The target was a DUF1652 domain-containing protein from Pseudomonadaceae.

Target sequence: MNPPSCHDVAELLHRSYPLFDFTCDRQEDGRYLISLQSRYTSTPRTNVIGIHGNELRTDRQVRDLGMELICGLM

Starting antibody Fv, numbered sequentially along each chain: VH: QVQLQESGPGLVEPSGTLSLTCAVSGGSMTRRYVWTWVRQTPGTGLEWIGEIYYNGNTYYNPSLKSRVTISVDKSKNQFSLKLSSVIAADTAAYYCARAFRPNMEYGYWGQGTLVTVSS VL: DIQMTQSPSSLSASVGDRVSITCRASQNIDNFLNWYQQKPGKAPKLLINAATRLQSGVPSRVSGSGSGTDFTLTISSLQSEDFATYYCQQVIGSSLTFGQGTKVEIK

A model of the two together, with the target as the first chain:
């Protein structure tokens, strides 16, 4: 099964949580870096590195991760 | 507050297996944290050994990877380190630590335990 | 593997001095850099996360700066409790690495 594209992950997160700006990048070792910042506040950007592709296999997993990042659970 | 405490034998014979457990109290293991082992000697300084994520994914220092196993026991709120085929150079203070995944904040450390490899 | 080089290896300074410790990464690590203080017999204590973000309870005389490959930890007015060894650590690579440390001794 192909690893998820950063574009698809970021697009899904943006559609699911439009009040936040998400980016998704691949690290040199193939893991993912997802970062987020509120669109309407001056809060610092939050970076989460070391995300494995098996955390991002389904839309539900991606949305669940996004919610945890927003709520500070992650 | 969250506290980490290393435990295990302080003396290991050459070619044996170093085995340590880190008990986590005052907080639970969740996917927002990474559970880490680091060691320290005067000669090598601080050396990251490896870490384990809540989902069981592990990442190891390439220089140790063939000899290292890190595991987590969520029911006991513990994680562990095994280092096989030990040599004198593995004598060190061993620390467990917790990183908060956003920006990898290693904010909580155990007090450390000395492990000596000798015959 | 990302190597972290600190300088100086040690320094002696008086209370009230401004001291600076540098850390250089062998490749770009953006702002994925931590600074630690360690006193004898104790675990490292996180001072700075993300190159510049001061941790709770750390006095404001401590600051971090830099991004990319060159980073600096500064203590603007050295106090007696700042006598310790300081380490940088990169947290973006596949193997997390520390600098070799800088021992700060008070004259």
């Amino acid at each position: 099964m192909n690893p998820p594209s950063c574009h698809d992950v970021a697009e899904l997160l943006h559609r699911s949580y439009p009040l936040f700006d998400f980016t998704c990048d691949r690290q040199e070792d193939g893991r993912y870096l997802i970062s987020l910042q509120s669109r309407y506040t001056s809060t610092p950007r939050t970076n989460v590195i070391g995300i494995h592709g098996n955390e991002l296999r389904t839309d539900r997993q991606v949305r669940d991760l996004g919610m945890e990042l927003i709520c500070g659970l992650m | 507050q969250v506290q980490l405490q290393e435990s295990g034998p302080g003396l290991v014979e050459p070619s044996g297996t170093l085995s340590l457990t880190c008990a986590v109290s005052g907080g639970s293991m969740t996917r927002r944290y990474v559970w880490t082992w680091v060691r320290q000697t005067p000669g090598t300084g601080l050396e990251w050994i490896g870490e384990i994520y809540y989902n069981g994914n592990t990442y190891y220092n390439p220089s140790l990877k063939s000899r290292v196993t890190i595991s987590v026991d969520k029911s006991k709120n513990q994680f562990s380190l095994k280092l096989s085929s030990v040599i004198a150079a593995d004598t060190a203070a061993y620390y467990c630590a917790r990183a908060f995944r956003p920006n990898m904040e290693y904010g909580y450390w155990g007090q450390g335990t000395l492990v000596t490899v000798s015959s | 593997d990302i190597q972290m080089t600190q300088s100086p290896s040690s320094l002696s300074a008086s209370v009230g001095d401004r001291v600076s410790i540098t850390c250089r990464a062998s490749q770009n690590i953006d702002n994925f850099l931590n600074w630690y203080q360690q006193k004898p017999g104790k675990a490292p204590k996180l001072l700075i996360n993300a190159a510049t973000r001061l941790q709770s309870g750390v006095p404001s005389r401590v600051s971090g700066s830099g991004s990319g490959t060159d980073f600096t930890l500064t203590i603007s007015s050295l106090q007696s409790e700042d006598f310790a060894t300081y380490y940088c650590q990169q947290v973006i690579g596949s193997s997390l690495t520390f600098g070799q440390g800088t021992k700060v001794e008070i004259k």

All structures and binding outcomes described here were computed, not measured.

The first round paired VH N55->G in CDR-H2 with VL L96->R in CDR-L3. The asparagine had hydrogen-bonded to target N54, while the leucine had no stable contact. Predicted affinity increased, and the pair became the incumbent, the design on which further replacements were made. The glycine gave up the hydrogen bond and the arginine sat near the like charge of target R31, neither an obvious benefit. The gain may have been indirect: target R31 acquired a salt bridge to VH E51 and a hydrogen bond to VH Y53, and VH R101 bonded to the backbone of target G50.

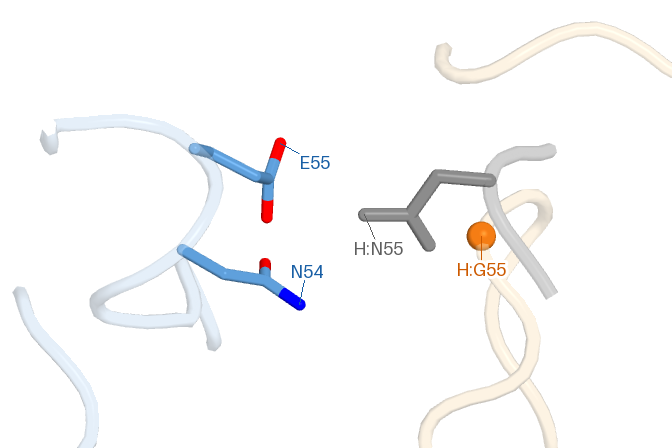
VH N55->G beside target N54 and E55, with the old side chain in gray, the new residue in orange and target residues in blue. In every panel, a dashed line is a polar contact in that particular model; the discussion ignores those that don't recur across predictions.

Next came VL I92->L, at a CDR-L3 position whose backbone hydrogen-bonded to target Q27. The replacement was predicted to be helpful and was kept. Leucine made the same bond, so the contacts did not explain the preference.

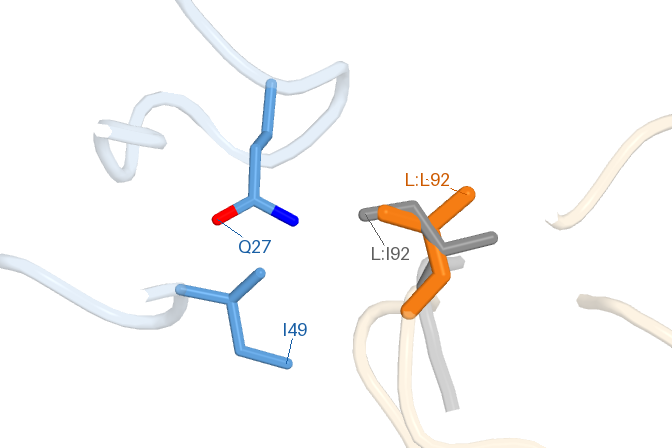
VL I92->L with target Q27 and I49.

Round three combined VH N57->A with VH R101->S. The asparagine had rested against target H52 and hydrogen-bonded to target N54, and the CDR-H3 arginine had formed a salt bridge with target E55. Predicted affinity decreased, and the incumbent stayed. Alanine still reached target H52, but serine only grazed target I49 and G50. The antibody shifted, VH R32 took up target E55, and VH N103 lost its backbone pairing with target N47. Removing the longer polar side chains probably loosened the fit, though their effects could not be separated.

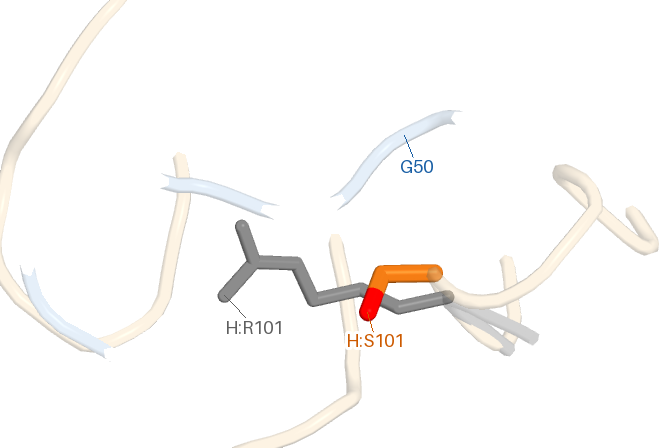
VH R101->S near target G50, with the old binder superimposed on the new pose.

VH N57->D then changed only the asparagine that contacted target H52 and N54. This was predicted to be harmful and was dropped. Aspartate kept the packing but not the hydrogen bond, and the backbone of VL S94 lost a bond to target R31. Since alanine had also forfeited the bond to target N54, the neutral amide, which can donate as well as accept, seemed better suited here.

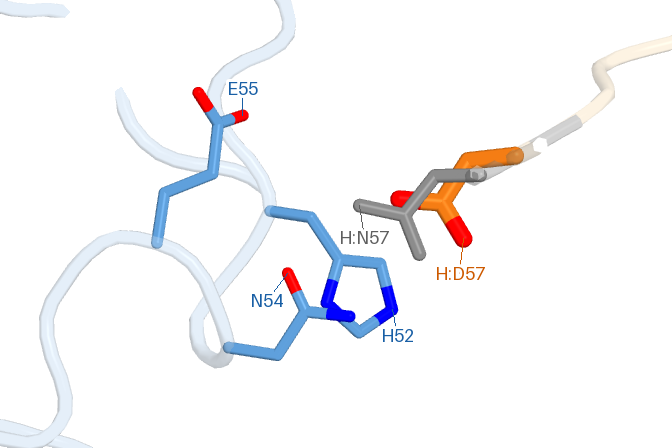
VH N57->D with target H52, N54 and E55.

In round five, VL F32->M replaced a CDR-L1 ring that lay across target L33, N47 and I49. Predicted affinity rose, and methionine was carried forward. It packed against target N47 and I49, while VL D30 gained a hydrogen bond to target N47 and VH N103 settled against target T46. A flexible hydrophobic chain may have let its neighbors approach this strand, outweighing losses that included the VH E51 salt bridge and the VL L92 backbone bond.

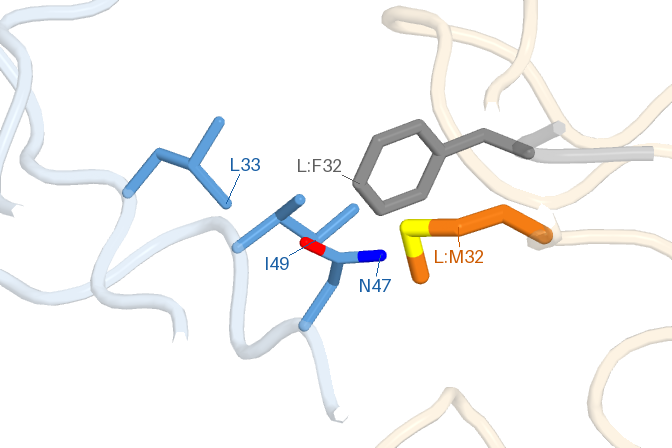
VL F32->M with target L33, N47 and I49.

VH F100->N and VL G93->I were tried together. The phenylalanine had leaned on G72 in a target helix, and the glycine had just brushed target I49. Predicted affinity fell sharply, and the pair was discarded. The variant could not be placed reliably on the target, leaving no contacts to interpret. Either losing the ring or crowding a branched side chain into a glycine's space could have been responsible.

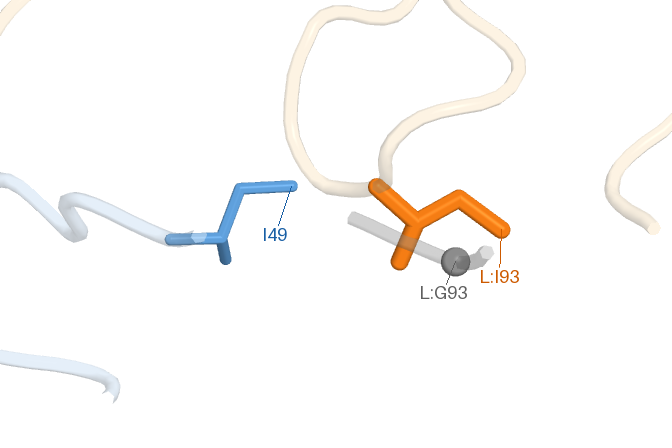
VL G93->I beside target I49.

Round seven altered two CDR-H2 tyrosines through VH Y53->F and VH Y59->N. The former had lightly touched target R31, I49 and G50, and the latter had packed against target R31. The combination was predicted to be very harmful, so the incumbent stood. Again no trustworthy binding geometry emerged. Removing a hydroxyl and an aromatic ring at once plausibly stripped support from around target R31.

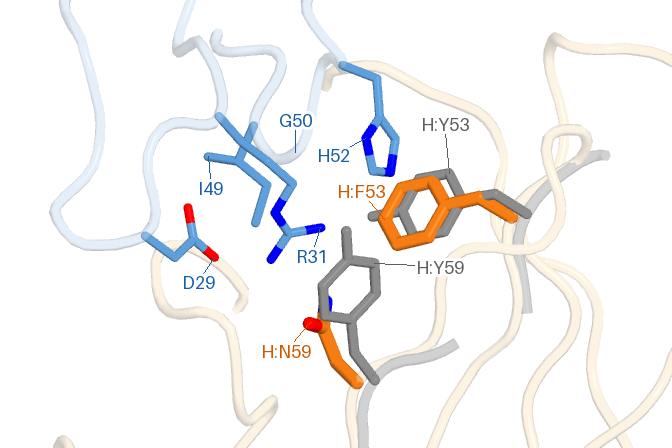
VH Y59->N and VH Y53->F, overlaid on the earlier design's pose, with target D29, R31, I49, G50 and H52.

VL N31->D changed a CDR-L1 asparagine that hydrogen-bonded to target N47 and to the backbone of target R45. A large decrease in predicted affinity followed, and asparagine was retained. Aspartate held on to target N47 but lost the backbone bond, and neighboring VL D30 lost its own bond to target N47. The likely trouble was that a carboxylate cannot donate to a backbone carbonyl, perhaps compounded by two adjacent negative charges.

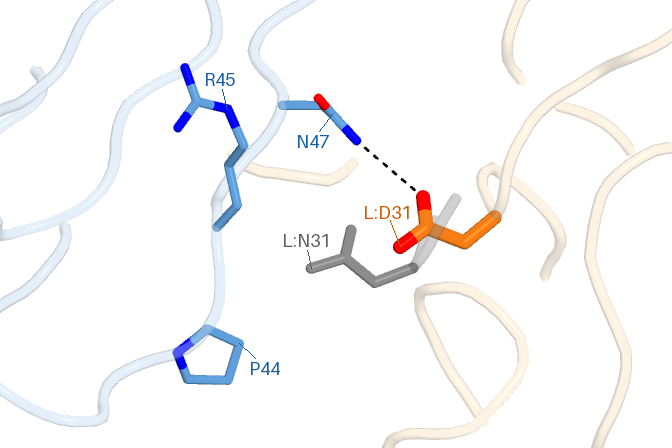
VL N31->D with target P44, R45 and N47.

Round nine joined VH P102->I in CDR-H3 to VL R53->L in CDR-L2. The proline had packed against target V48, and the arginine had no persistent partner. Predicted affinity increased, and both entered the incumbent. Isoleucine extended from target V48 to L69 and G72 on the helix, whereas leucine only skimmed target P44. Salt bridges returned between VH R31 and target E55 and between VH E51 and target R31, although VH F100 eased away from target G72. Better filling of the hydrophobic patch between strand and helix was an attractive explanation, but neither replacement was tested alone.

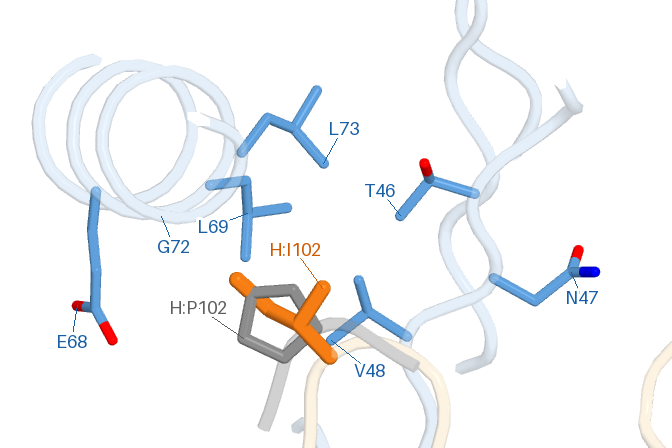
VH P102->I among target residues including V48, L69 and G72.

VH T58->A in CDR-H2 and VH E105->P in CDR-H3 involved residues with no lasting target contact. Together they were predicted to be harmful and were set aside. Neither new residue engaged the target, yet VH R101 gained a backbone pairing with target I49, VH I102 slipped off target G72, and VL D30 lost its bond to target N47. This suggested an indirect effect through loop shape.

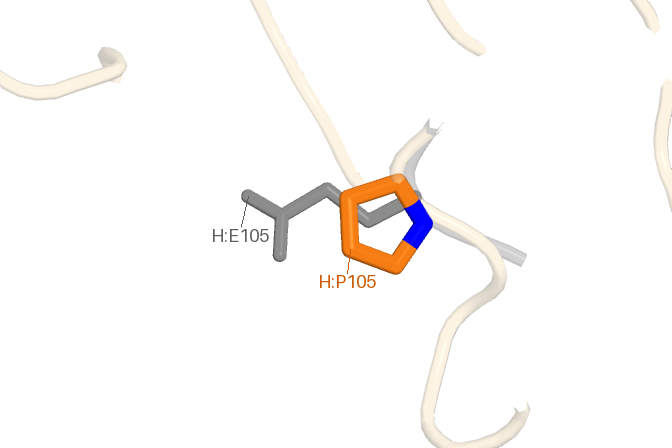
VH E105->P, with no target residue near enough to be drawn.

Round eleven tested VH Y59->N alone. By then the tyrosine lay against target D29, R31 and H52 and hydrogen-bonded to that histidine. Predicted affinity dropped steeply, leaving the incumbent in place. Asparagine touched and hydrogen-bonded to target R31 but no longer reached the other two. The salt bridges from VH E51 to target R31 and from VH R31 to target E55 disappeared, as did the VH Y53 hydrogen bond. The tyrosine apparently organized a wider polar network.

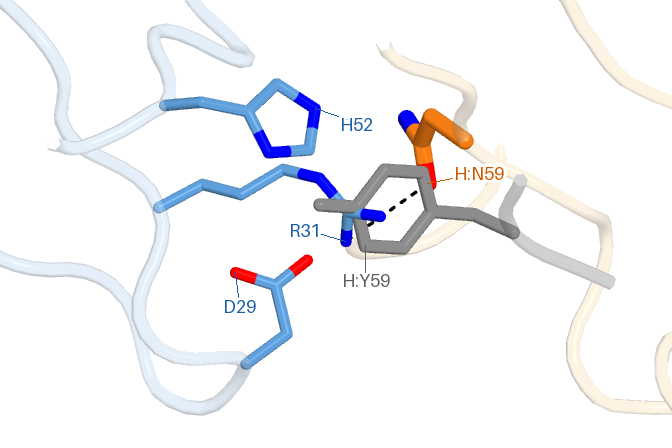
VH Y59->N with target D29, R31 and H52.

VH Y59->L put an aliphatic side chain in place of the same ring spanning target D29, R31 and H52. It was predicted to be strongly harmful and was rejected. Leucine made only glancing contact with target D29 and R31, and the same surrounding polar bonds were lost. Hydrophobicity alone seemed a poor substitute for tyrosine's reach, flat face and hydroxyl.

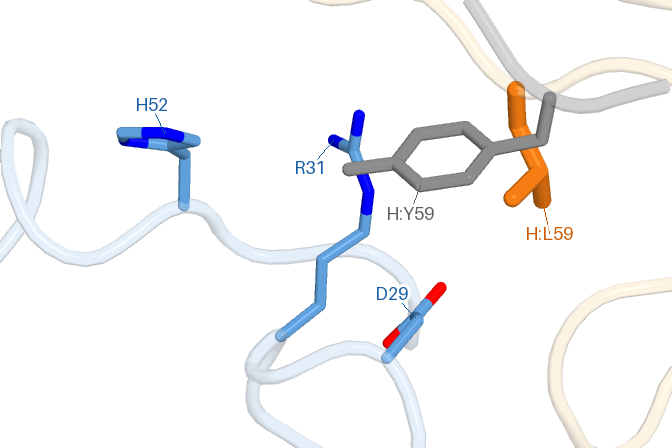
VH Y59->L with target D29, R31 and H52.

In round thirteen, VL R96->F removed the positive charge that sat close to target R31. Predicted affinity decreased, so arginine stayed. Phenylalanine scarcely met target R31 and I49, and target R31 lost its interactions with VH E51 and VH Y53. The salt bridge and hydrogen bond involved had first appeared when VL R96 arrived, suggesting that it helped arrange these partners despite the apparent repulsion.

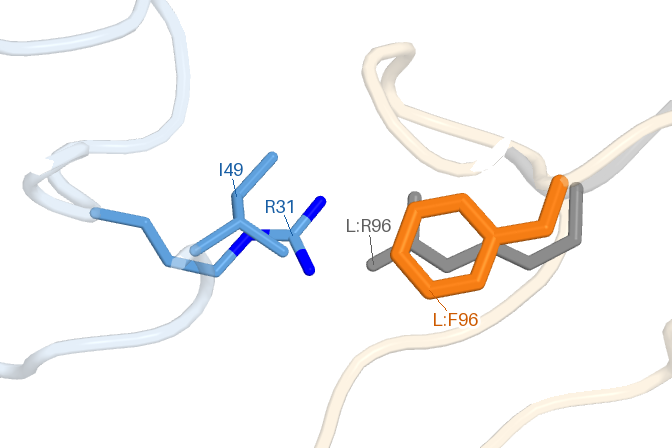
VL R96->F with target R31 and I49.

VL M32->I introduced branching where methionine, in this incumbent, contacted target L33, N47 and I49. The replacement lowered predicted affinity and was not adopted. Isoleucine retained target L33 and N47 but missed I49, and VH I102 lost its packing against target V48. Taken with the phenylalanine result, this pointed to a preference for a long, pliable side chain.

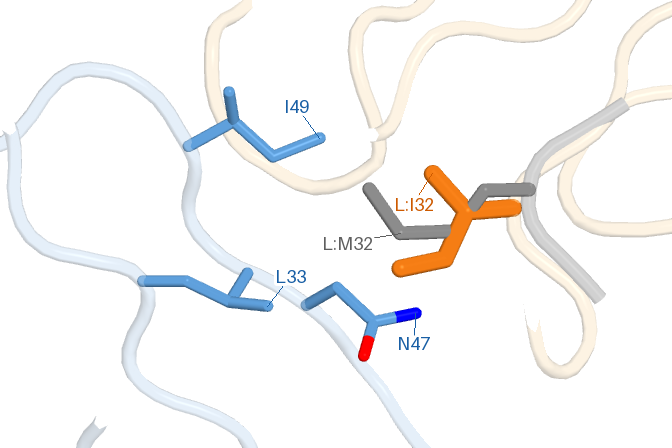
VL M32->I with target L33, N47 and I49.

Round fifteen combined VH T58->A, VH F100->N and VH E105->P. Of the old residues, only the phenylalanine touched the target, faintly at G72. The trio was predicted to be helpful and became the incumbent. None of the new residues made a steady contact, but VH R101 again paired its backbone with target I49, this time without the losses of round ten. Because the other two replacements had been unfavorable as a pair, VH F100->N made the difference in this setting, perhaps by letting CDR-H3 accommodate the proline. That also cast suspicion on VL G93->I in round six, although the background had since changed.

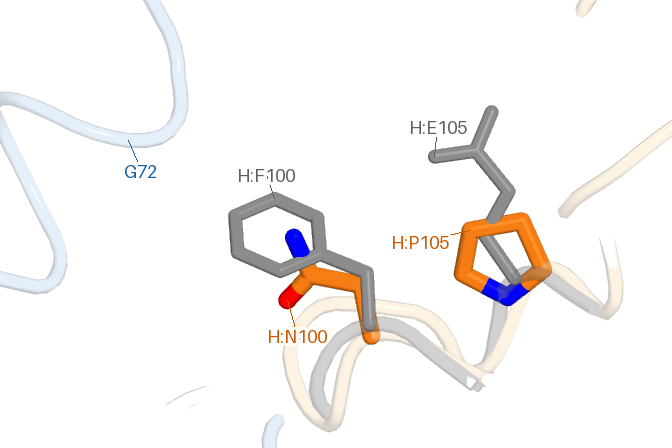
VH F100->N and VH E105->P with target G72.

VH Y59->W enlarged the ring that covered target D29, R31 and H52 and hydrogen-bonded to the histidine. Predicted affinity decreased greatly, and tyrosine remained. Tryptophan packed against target D29 and R31 but lost H52, as did VH Y53, while VH I102 withdrew from target V48 and L69. Asparagine, leucine and tryptophan had all failed to engage target H52, so tyrosine's particular size and hydroxyl probably mattered together.

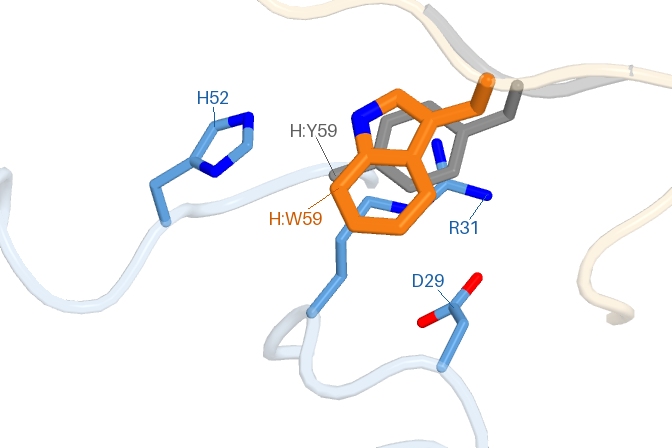
VH Y59->W with target D29, R31 and H52.

The best design was the incumbent from round fifteen, with a confidently modelled interface and predicted affinity far above the start. It carried VH N55->G, T58->A, F100->N, P102->I and E105->P, together with VL F32->M, R53->L, I92->L and L96->R.

Final sequence: VH: QVQLQESGPGLVEPSGTLSLTCAVSGGSMTRRYVWTWVRQTPGTGLEWIGEIYYGGNAYYNPSLKSRVTISVDKSKNQFSLKLSSVIAADTAAYYCARANRINMPYGYWGQGTLVTVSS VL: DIQMTQSPSSLSASVGDRVSITCRASQNIDNMLNWYQQKPGKAPKLLINAATLLQSGVPSRVSGSGSGTDFTLTISSLQSEDFATYYCQQVLGSSRTFGQGTKVEIK

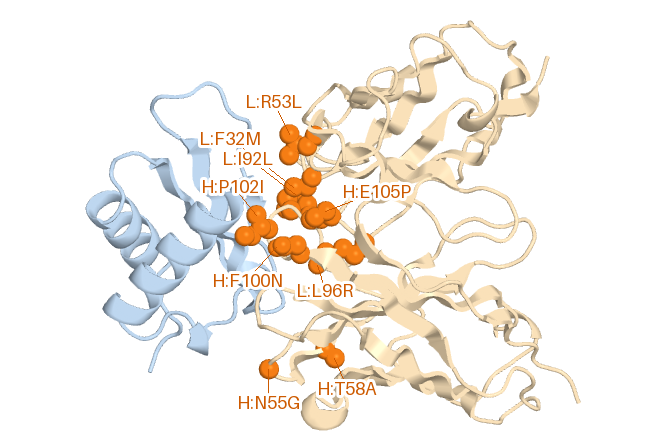
The whole final complex, with the target in pale blue, the binder in pale orange and side chains that differ from the start as orange spheres.

Overall, the predictions favored a binder that ran CDR-H3 along target residues T46 to G50, with backbone hydrogen bonds from VH R101 and VH N103. Hydrophobic side chains flanked that pairing, VH I102 against target V48, L69 and G72, and VH M104 against target I49. Positive charges at VH R31 and VH R101 complemented the acidic patch of target E55 and E68. Near target N47, the preference was for a hydrogen-bond donor at VL N31 and a flexible methionine at VL M32, while leucine outdid isoleucine at VL position 92. Around target R31 and H52, the predictions strongly favored tyrosine at VH position 59, supported by VH E51, VH Y53, VH N57 and, apparently indirectly, VL R96.

They disfavored every tested substitute for VH Y59, aspartate in place of VH N57 or VL N31, a ring or branched chain at VL position 32, and exchanging VL R96 for phenylalanine to relieve its charge. Bulk at VL G93 remained suspect. Residues without target contacts were best judged in combination, since their predicted effect could reverse with one more change in the loop.